# Side-chain substitutions in a nanobody directed at PhoB

The target was a sequence from PhoB, the transcriptional regulator of the bacterial phosphate regulon. The modelled binding site combined a β-strand near the start of the chain, a largely hydrophobic helix face, and parts of a second helix and the neighbouring loops.

Target sequence: MVYRGGKEILLNRHEFEILVYLASHPGWVRSKEQIYEAVWTEEVMDYENAVMWCISQLRKKLRNNPKRMPYIETVWGMGYKFNSGI

Starting nanobody (VHH) sequence: QLQLVESGGGLVQPGGSLRLSCAASGFSISEAVMAWVRQPHGKGLEYIATIIIAVDVTYYSDSVKGRFTISRDNAKNTLYLQMNSLKPEDTAMYYCARLVGIKTLQFDYKGQGTQVTVSS

Structure prediction before any mutation:
Amino acid sequence: MVYRGGKEILLNRHEFEILVYLASHPGWVRSKEQIYEAVWTEEVMDYENAVMWCISQLRKKLRNNPKRMPYIETVWGMGYKFNSGI
Amino acid sequence: QLQLVESGGGLVQPGGSLRLSCAASGFSISEAVMAWVRQPHGKGLEYIATIIIAVDVTYYSDSVKGRFTISRDNAKNTLYLQMNSLKPEDTAMYYCARLVGIKTLQFDYKGQGTQVTVSS
């Protein structure tokens, strides 16, 4: 069961594992392929869309003050990274 | 250099409570993904609680959900596990860990552990 600030949030397995993957190495840029290879055990035909969907859901579910930088940042042409704010 | 030191274990009756502490040094927990794992005698490790501290996201396994609470004090660089409604099945060595992997929830450091024994 996943919580944020004491409130339950609904992360599926892929979403949670992506979050751990990115957050355990803040600032490291991870490509869609790297995320897919790290998180999915099953074969997916359109893994780029699967990864993008999970990132979209994470951004929505981790939404914070709109004036704050997002925790998951897109590095255009390269992938995604976790921004701890530190 | 890097060190995790667990404490607060002990003998407690069923239904009782304990609070475990994990003092970290050599790195800041505020930027880490931290976990509590346990190992019952003669069995493998079970990941029971995880916290992604920067976003305040916590995870609990079904075996401890509703009974255990992971928390931290970033100023003291310390992780906590509040354990309520303890059962004999919770008897295990408890470790805190810094996670670095994902497919199997891997860690790069684990402390020496603290024993929790739940028995009448």

Nothing was measured experimentally; all structures and binding effects were computational predictions. Residues are numbered sequentially along each chain, without an antibody numbering scheme.

In the starting model, the nanobody's second complementarity-determining region (CDR2) and the strand after it formed backbone hydrogen bonds with target Met1, Tyr3 and Gly5. CDR1 and CDR3 lay against the helical surface. Each variant was made from, and compared with, the current lead, meaning the best design up to that point.

## 1. Lysine in place of Val33

The computed verdict on lysine in place of Val33 was a probable large loss in affinity. This CDR1 valine had rested against target Ala23 and Ser24 at the end of a helix. The lysine variant could not be placed reliably on the target, so its contacts could not be compared. A long, charged side chain plausibly fitted poorly where a small hydrophobic one had been. The starting design remained the current lead.

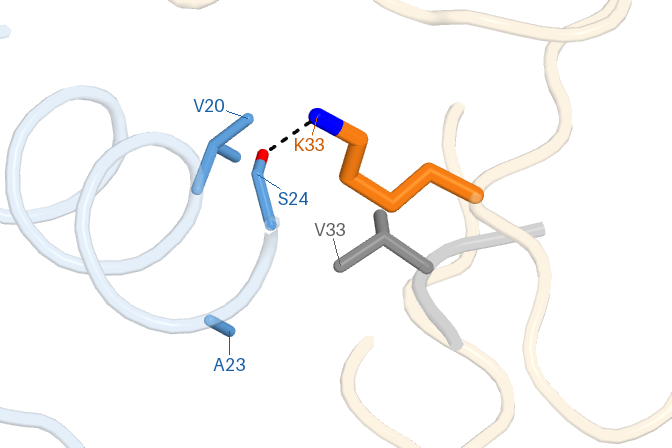
Lysine (new side chain, orange) in place of Val33 (old side chain, gray), with target Val20, Ala23 and Ser24 in blue. Here and below, any dashes link polar atoms that lie close in one sampled model; a bond that most other predictions lack is treated as absent in the text.

## 2. Tyrosine in place of Ile102

Following the introduction of tyrosine in place of Ile102, predicted binding was enhanced. The CDR3 isoleucine had nestled among target Val20, Tyr21, Ala38 and Val39, whereas the tyrosine only grazed Ala38. Nearby, binder Val100 gained a hydrogen bond from its backbone to target Ser24. The loop may have settled more favorably, although the tyrosine's own sparse contacts did not explain the gain. The substitution was carried forward.

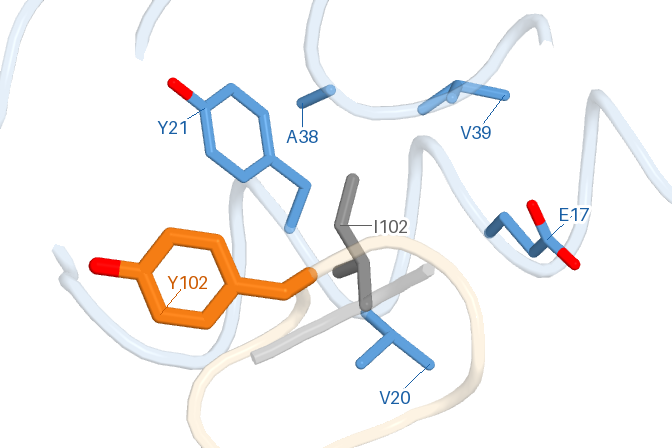
Tyrosine in place of Ile102, with target Glu17, Val20, Tyr21, Ala38 and Val39.

## 3. Tyrosine in place of Asp56

The modelled effect of tyrosine in place of Asp56 on binding was negative. This CDR2 aspartate had held the backbone of target Gly5 through both its main chain and its side chain. Tyrosine preserved only the main-chain hydrogen bond, presumably because its hydroxyl lay too far out to replace the short carboxylate. Asp56 was retained.

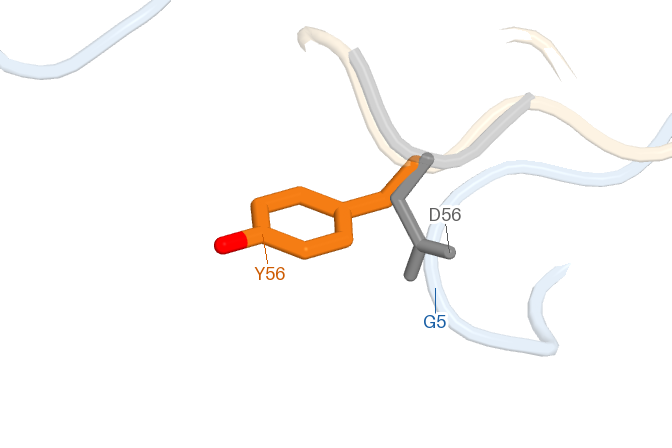
Tyrosine in place of Asp56, beside target Gly5.

## 4. Aspartate in place of Thr58

The effect of aspartate in place of Thr58 on predicted binding was neutral. At the end of CDR2, both residues made the same backbone hydrogen bond with target Tyr3, although binder Ile52 lost contact with target Val20 in the variant. Strand pairing uses main-chain atoms, which probably explained why a new charge was tolerated. The current lead kept its threonine.

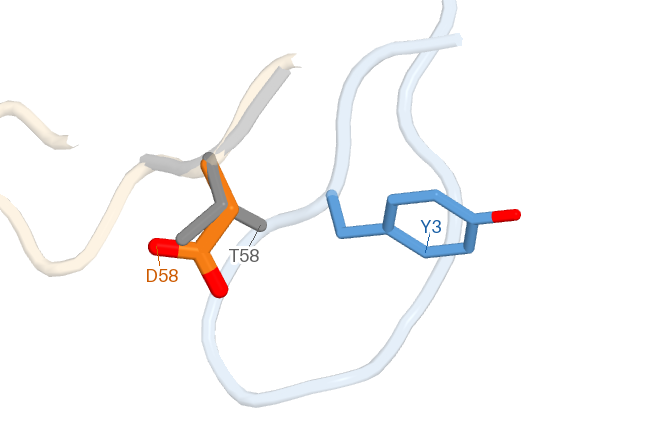
Aspartate in place of Thr58, beside target Tyr3.

## 5. Isoleucine in place of Val55

For isoleucine in place of Val55, binding was expected to hold. Either CDR2 residue lay against target Tyr71 and Phe82 while its backbone bonded to Arg4. Elsewhere, binder Tyr59 gained contact with target Val2, but binder Ile52 and Ala54 parted from target Val20 and Phe82, respectively. The extra carbon seemed to be accommodated without net benefit, and valine stayed.

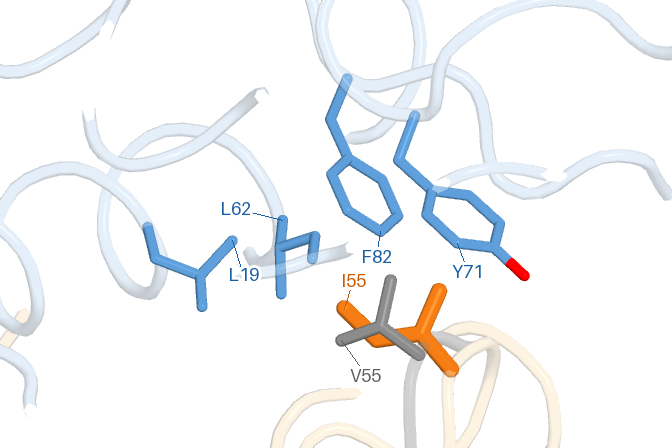
Isoleucine in place of Val55, with target Leu19, Leu62, Tyr71 and Phe82.

## 6. Threonine in place of Ser30

Computed affinity with threonine in place of Ser30 turned out higher. Neither residue made a persistent contact with the target, so the interface offered no direct explanation. Threonine branches at its β-carbon and might have restricted the shape of CDR1, but that remained conjecture. This variant, carrying Thr30 and Tyr102, became the current lead.

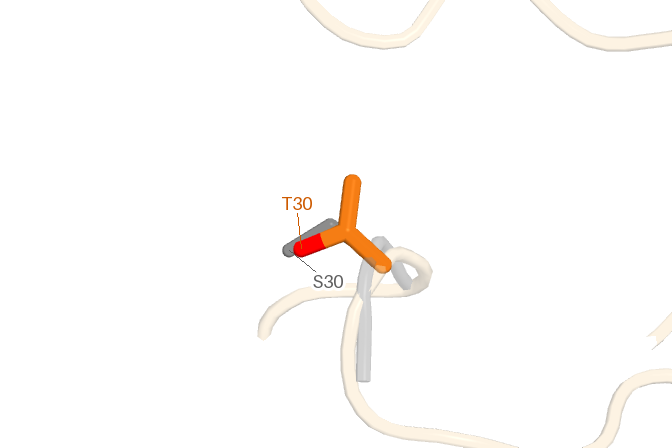
Threonine in place of Ser30, with no target residue near enough to be drawn.

## 7. Leucine in place of Asp56

The prediction for leucine in place of Asp56 was a probable loss in affinity. Backbone pairing with target Gly5 again survived, while the side-chain hydrogen bond disappeared. Leucine is much closer to aspartate in shape than tyrosine is, so the two results together pointed to the missing polar interaction more than to bulk. The substitution was set aside.

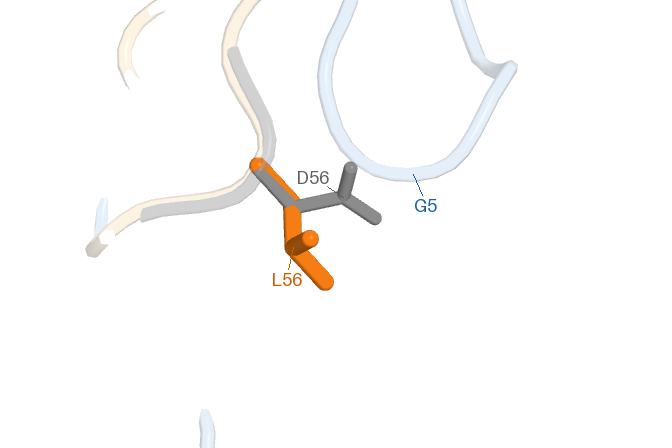
Leucine in place of Asp56, beside target Gly5.

## 8. Histidine in place of Tyr102

With histidine in place of Tyr102, modelled binding was essentially unaltered. In the model of the current lead, which now included Thr30, the tyrosine lay against target Phe16, Glu17 and Val20. Histidine gave up those contacts and merely brushed Ala38. The lack of a clear penalty suggested that this packing contributed little overall. Tyr102 was kept.

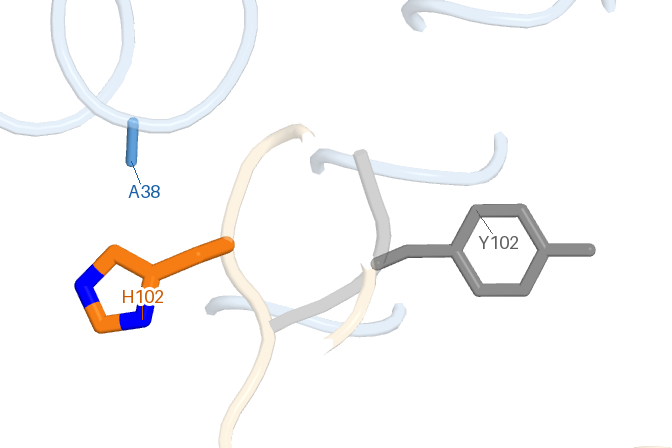
Histidine in place of Tyr102 near target Ala38, with the old binder superimposed on the new pose.

## 9. Leucine in place of Ile52

Leucine in place of Ile52 had a negative effect on predicted binding. In the current lead, this CDR2 isoleucine contacted Leu19 on the target helix. Leucine reached both Leu19 and Val20, but binder Val57 lost its own contact with Leu19. The two isomers differ only in where they branch, so shape probably mattered here, with one side chain gaining contact at a neighbour's expense. Isoleucine remained.

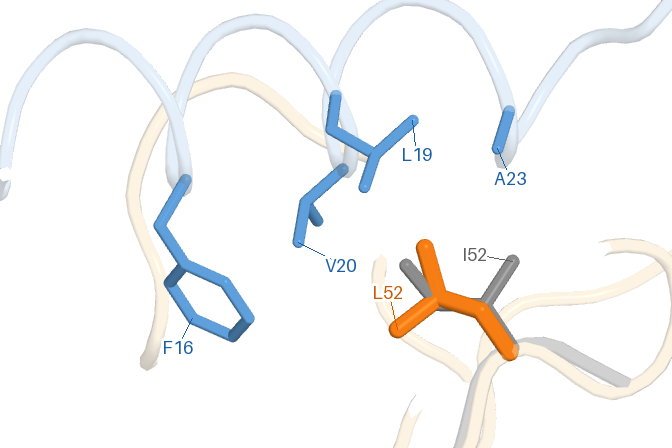
Leucine in place of Ile52, with target Phe16, Leu19, Val20 and Ala23.

## 10. Tryptophan in place of Val55

For tryptophan in place of Val55, binding was expected to fall. Tryptophan kept the valine's interactions and added packing against target Arg4, Leu62 and Pro70. Around it, however, binder Ala54 lost target Ser84, binder Asp56 lost its side-chain bond to target Gly5, and binder Val57 lost target Leu19. The large indole ring apparently unseated the surrounding loop, costing more than it contributed. The current lead was unchanged.

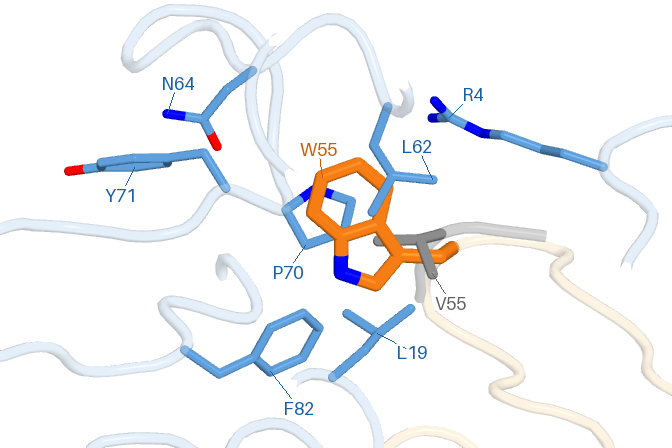
Tryptophan in place of Val55, among target residues including Arg4, Leu62, Pro70, Tyr71 and Phe82.

## 11. Leucine in place of Tyr102

Predicted affinity with leucine in place of Tyr102 turned out about the same. Leucine covered the same helical patch as tyrosine, comprising target Phe16, Glu17 and Val20. Neither the aromatic ring nor its hydroxyl therefore appeared necessary for that contact. With no clear advantage, leucine was not adopted.

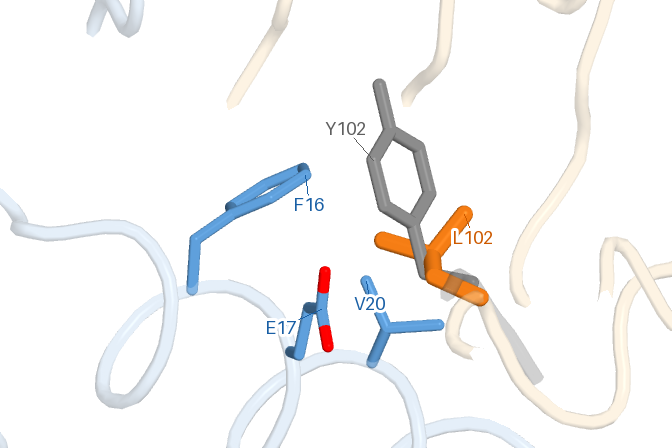
Leucine in place of Tyr102, with target Phe16, Glu17 and Val20.

## 12. Lysine in place of Tyr102

By the computed estimate, lysine in place of Tyr102 probably made no real difference to affinity. Contact with target Phe16, Glu17 and Val20 gave way to glancing approaches to Tyr21 and Ala38. Tolerance of a charge suggested that this position had access to solvent, although it left unexplained why the original isoleucine had fared worse. Tyrosine again stayed.

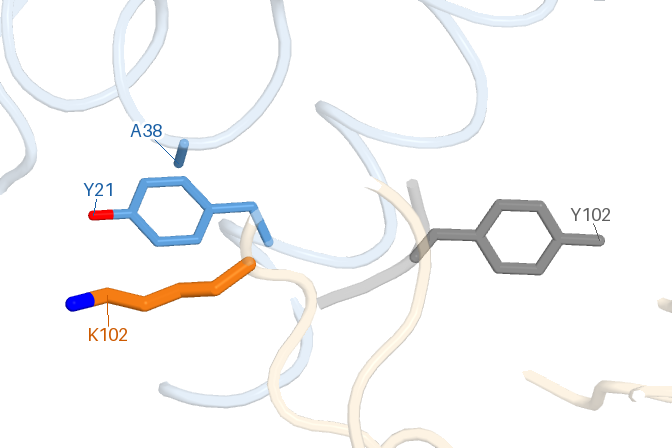
Lysine in place of Tyr102 near target Tyr21 and Ala38, with the old binder superimposed on the new pose.

## 13. Asparagine in place of Leu99

With asparagine in place of Leu99, the prediction was a probable drop in affinity. This CDR3 leucine had only skimmed target Ser24. Asparagine bonded to Ser24 through its backbone, but neighbouring binder Val100 lost its bond to the same residue. One hydrogen bond had thus been traded for another, and removing a hydrophobic side chain may also have weakened support for the loop. Leu99 was retained.

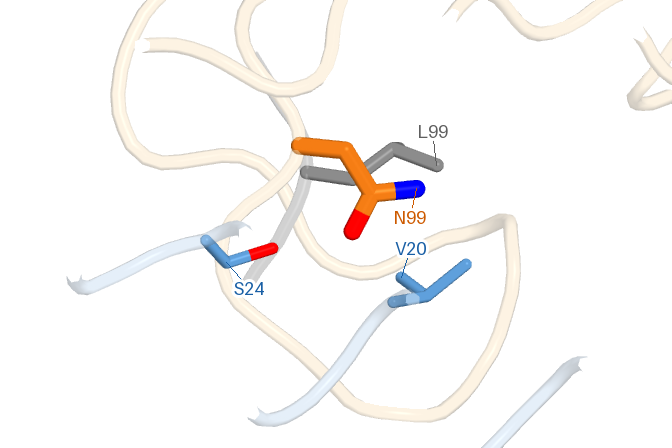
Asparagine in place of Leu99, with target Val20 and Ser24.

## 14. Leucine in place of Val100

Following the introduction of leucine in place of Val100, computed binding was effectively unaltered. Both CDR3 residues bonded through the backbone to target Ser24 and leaned on His25, in the loop just past the helix. There seemed to be room for the longer side chain but nothing further for it to engage. Valine was kept.

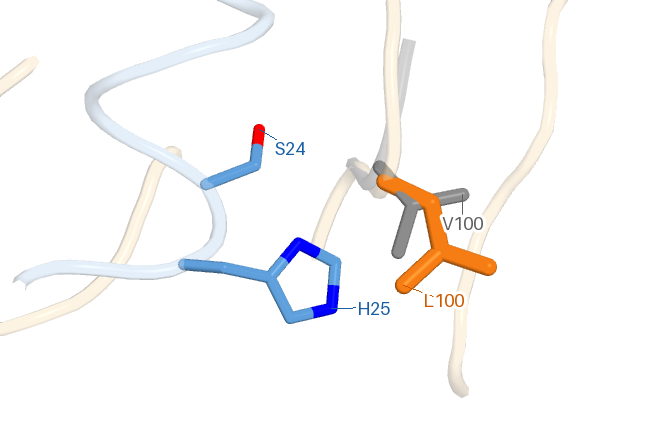
Leucine in place of Val100, with target Ser24 and His25.

## 15. Asparagine in place of Gly101

The predicted effect of asparagine in place of Gly101 on binding was positive. Glycine, lacking a side chain, had made only marginal contact with target Val20. Asparagine reached from CDR3 to form a hydrogen bond with the backbone of target Ala38. Carbonyl groups near the end of a helix often lack partners within it, so an amide donor plausibly suited this spot. The variant became the current lead.

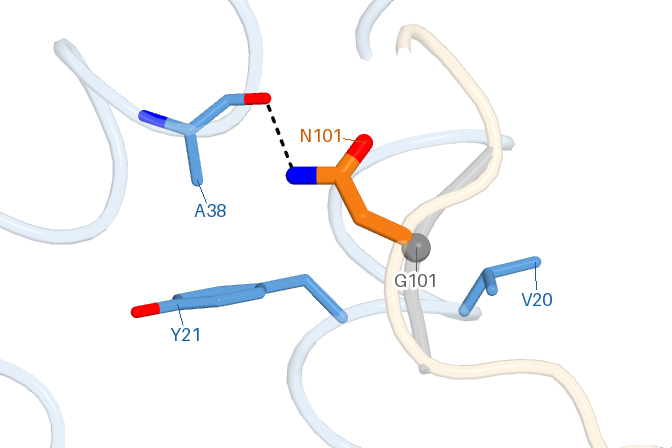
Asparagine in place of Gly101, with target Val20, Tyr21 and Ala38.

## 16. Tyrosine in place of Asn101

The effect of tyrosine in place of Asn101 on modelled binding was detrimental. The ring settled against target Tyr21, but the hydrogen bond to Ala38 was gone. Binder Thr50, Tyr59 and Leu99 also lost their respective contacts with target Phe16, Val2 and Val20. Such scattered losses suggested that the bulky ring had shifted the nanobody on the target. Asn101 was retained.

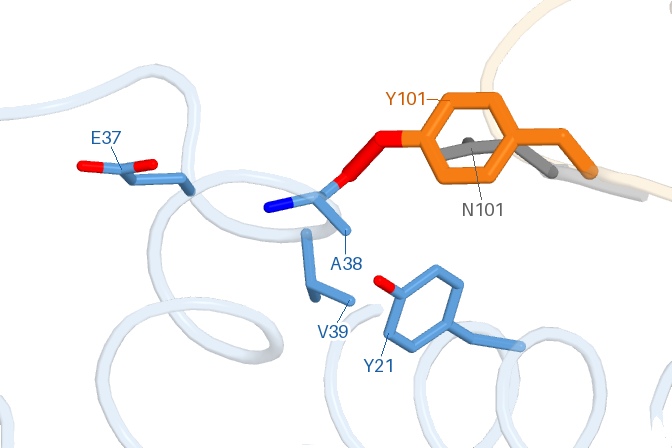
Tyrosine in place of Asn101, with target Tyr21, Glu37, Ala38 and Val39.

## The final design

The best design of the series carried threonine in place of Ser30, asparagine in place of Gly101 and tyrosine in place of Ile102. It was predicted to bind far better than the starting nanobody, and its interface was modelled with confidence.

Final sequence: QLQLVESGGGLVQPGGSLRLSCAASGFSITEAVMAWVRQPHGKGLEYIATIIIAVDVTYYSDSVKGRFTISRDNAKNTLYLQMNSLKPEDTAMYYCARLVNYKTLQFDYKGQGTQVTVSS

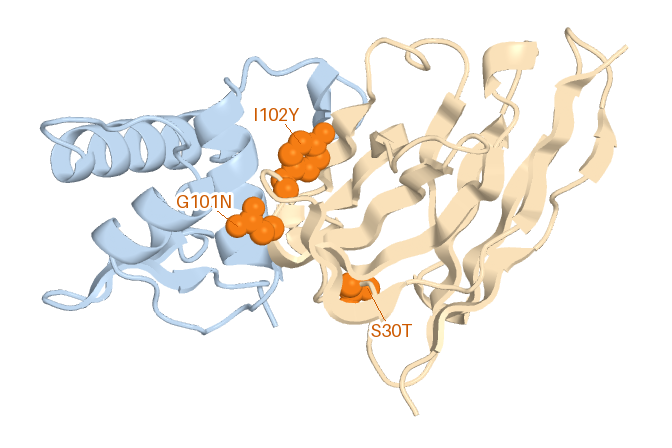
The whole final complex, with the target pale blue, the binder pale orange and the side chains that differ from the start as orange spheres.

## What the predictions favored

The predictions favored a binder that paired with the target's strand while covering the adjoining hydrophobic surface. Binder Asp56, Thr58 and Tyr60 supplied the backbone pairing. Position 58 accepted aspartate as well as threonine, whereas position 56 preferred its short, hydrogen-bonding side chain to tyrosine or leucine.

Compact hydrophobic residues supplied much of the packing, with binder Val33, Ile52 and Val57 along the target helix from Leu19 to Ser24, and binder Val55 against target Tyr71 and Phe82. The favored choices were isoleucine at 52 and valine or isoleucine at 55, all β-branched.

In CDR3, the predictions favored leucine at 99, valine or leucine at 100 with its backbone bonded to target Ser24, and a small amide at 101 reaching target Ala38. Position 102 accepted tyrosine, histidine, leucine and lysine about equally, with isoleucine less suitable. Away from direct contact, threonine was preferred to serine at 30.

The substitutions to avoid were lysine at 33 above all, followed by leucine at 52, asparagine at 99 and large aromatic residues at 55 or 101. On this surface, added contacts did not improve predicted binding when neighbouring residues lost their own.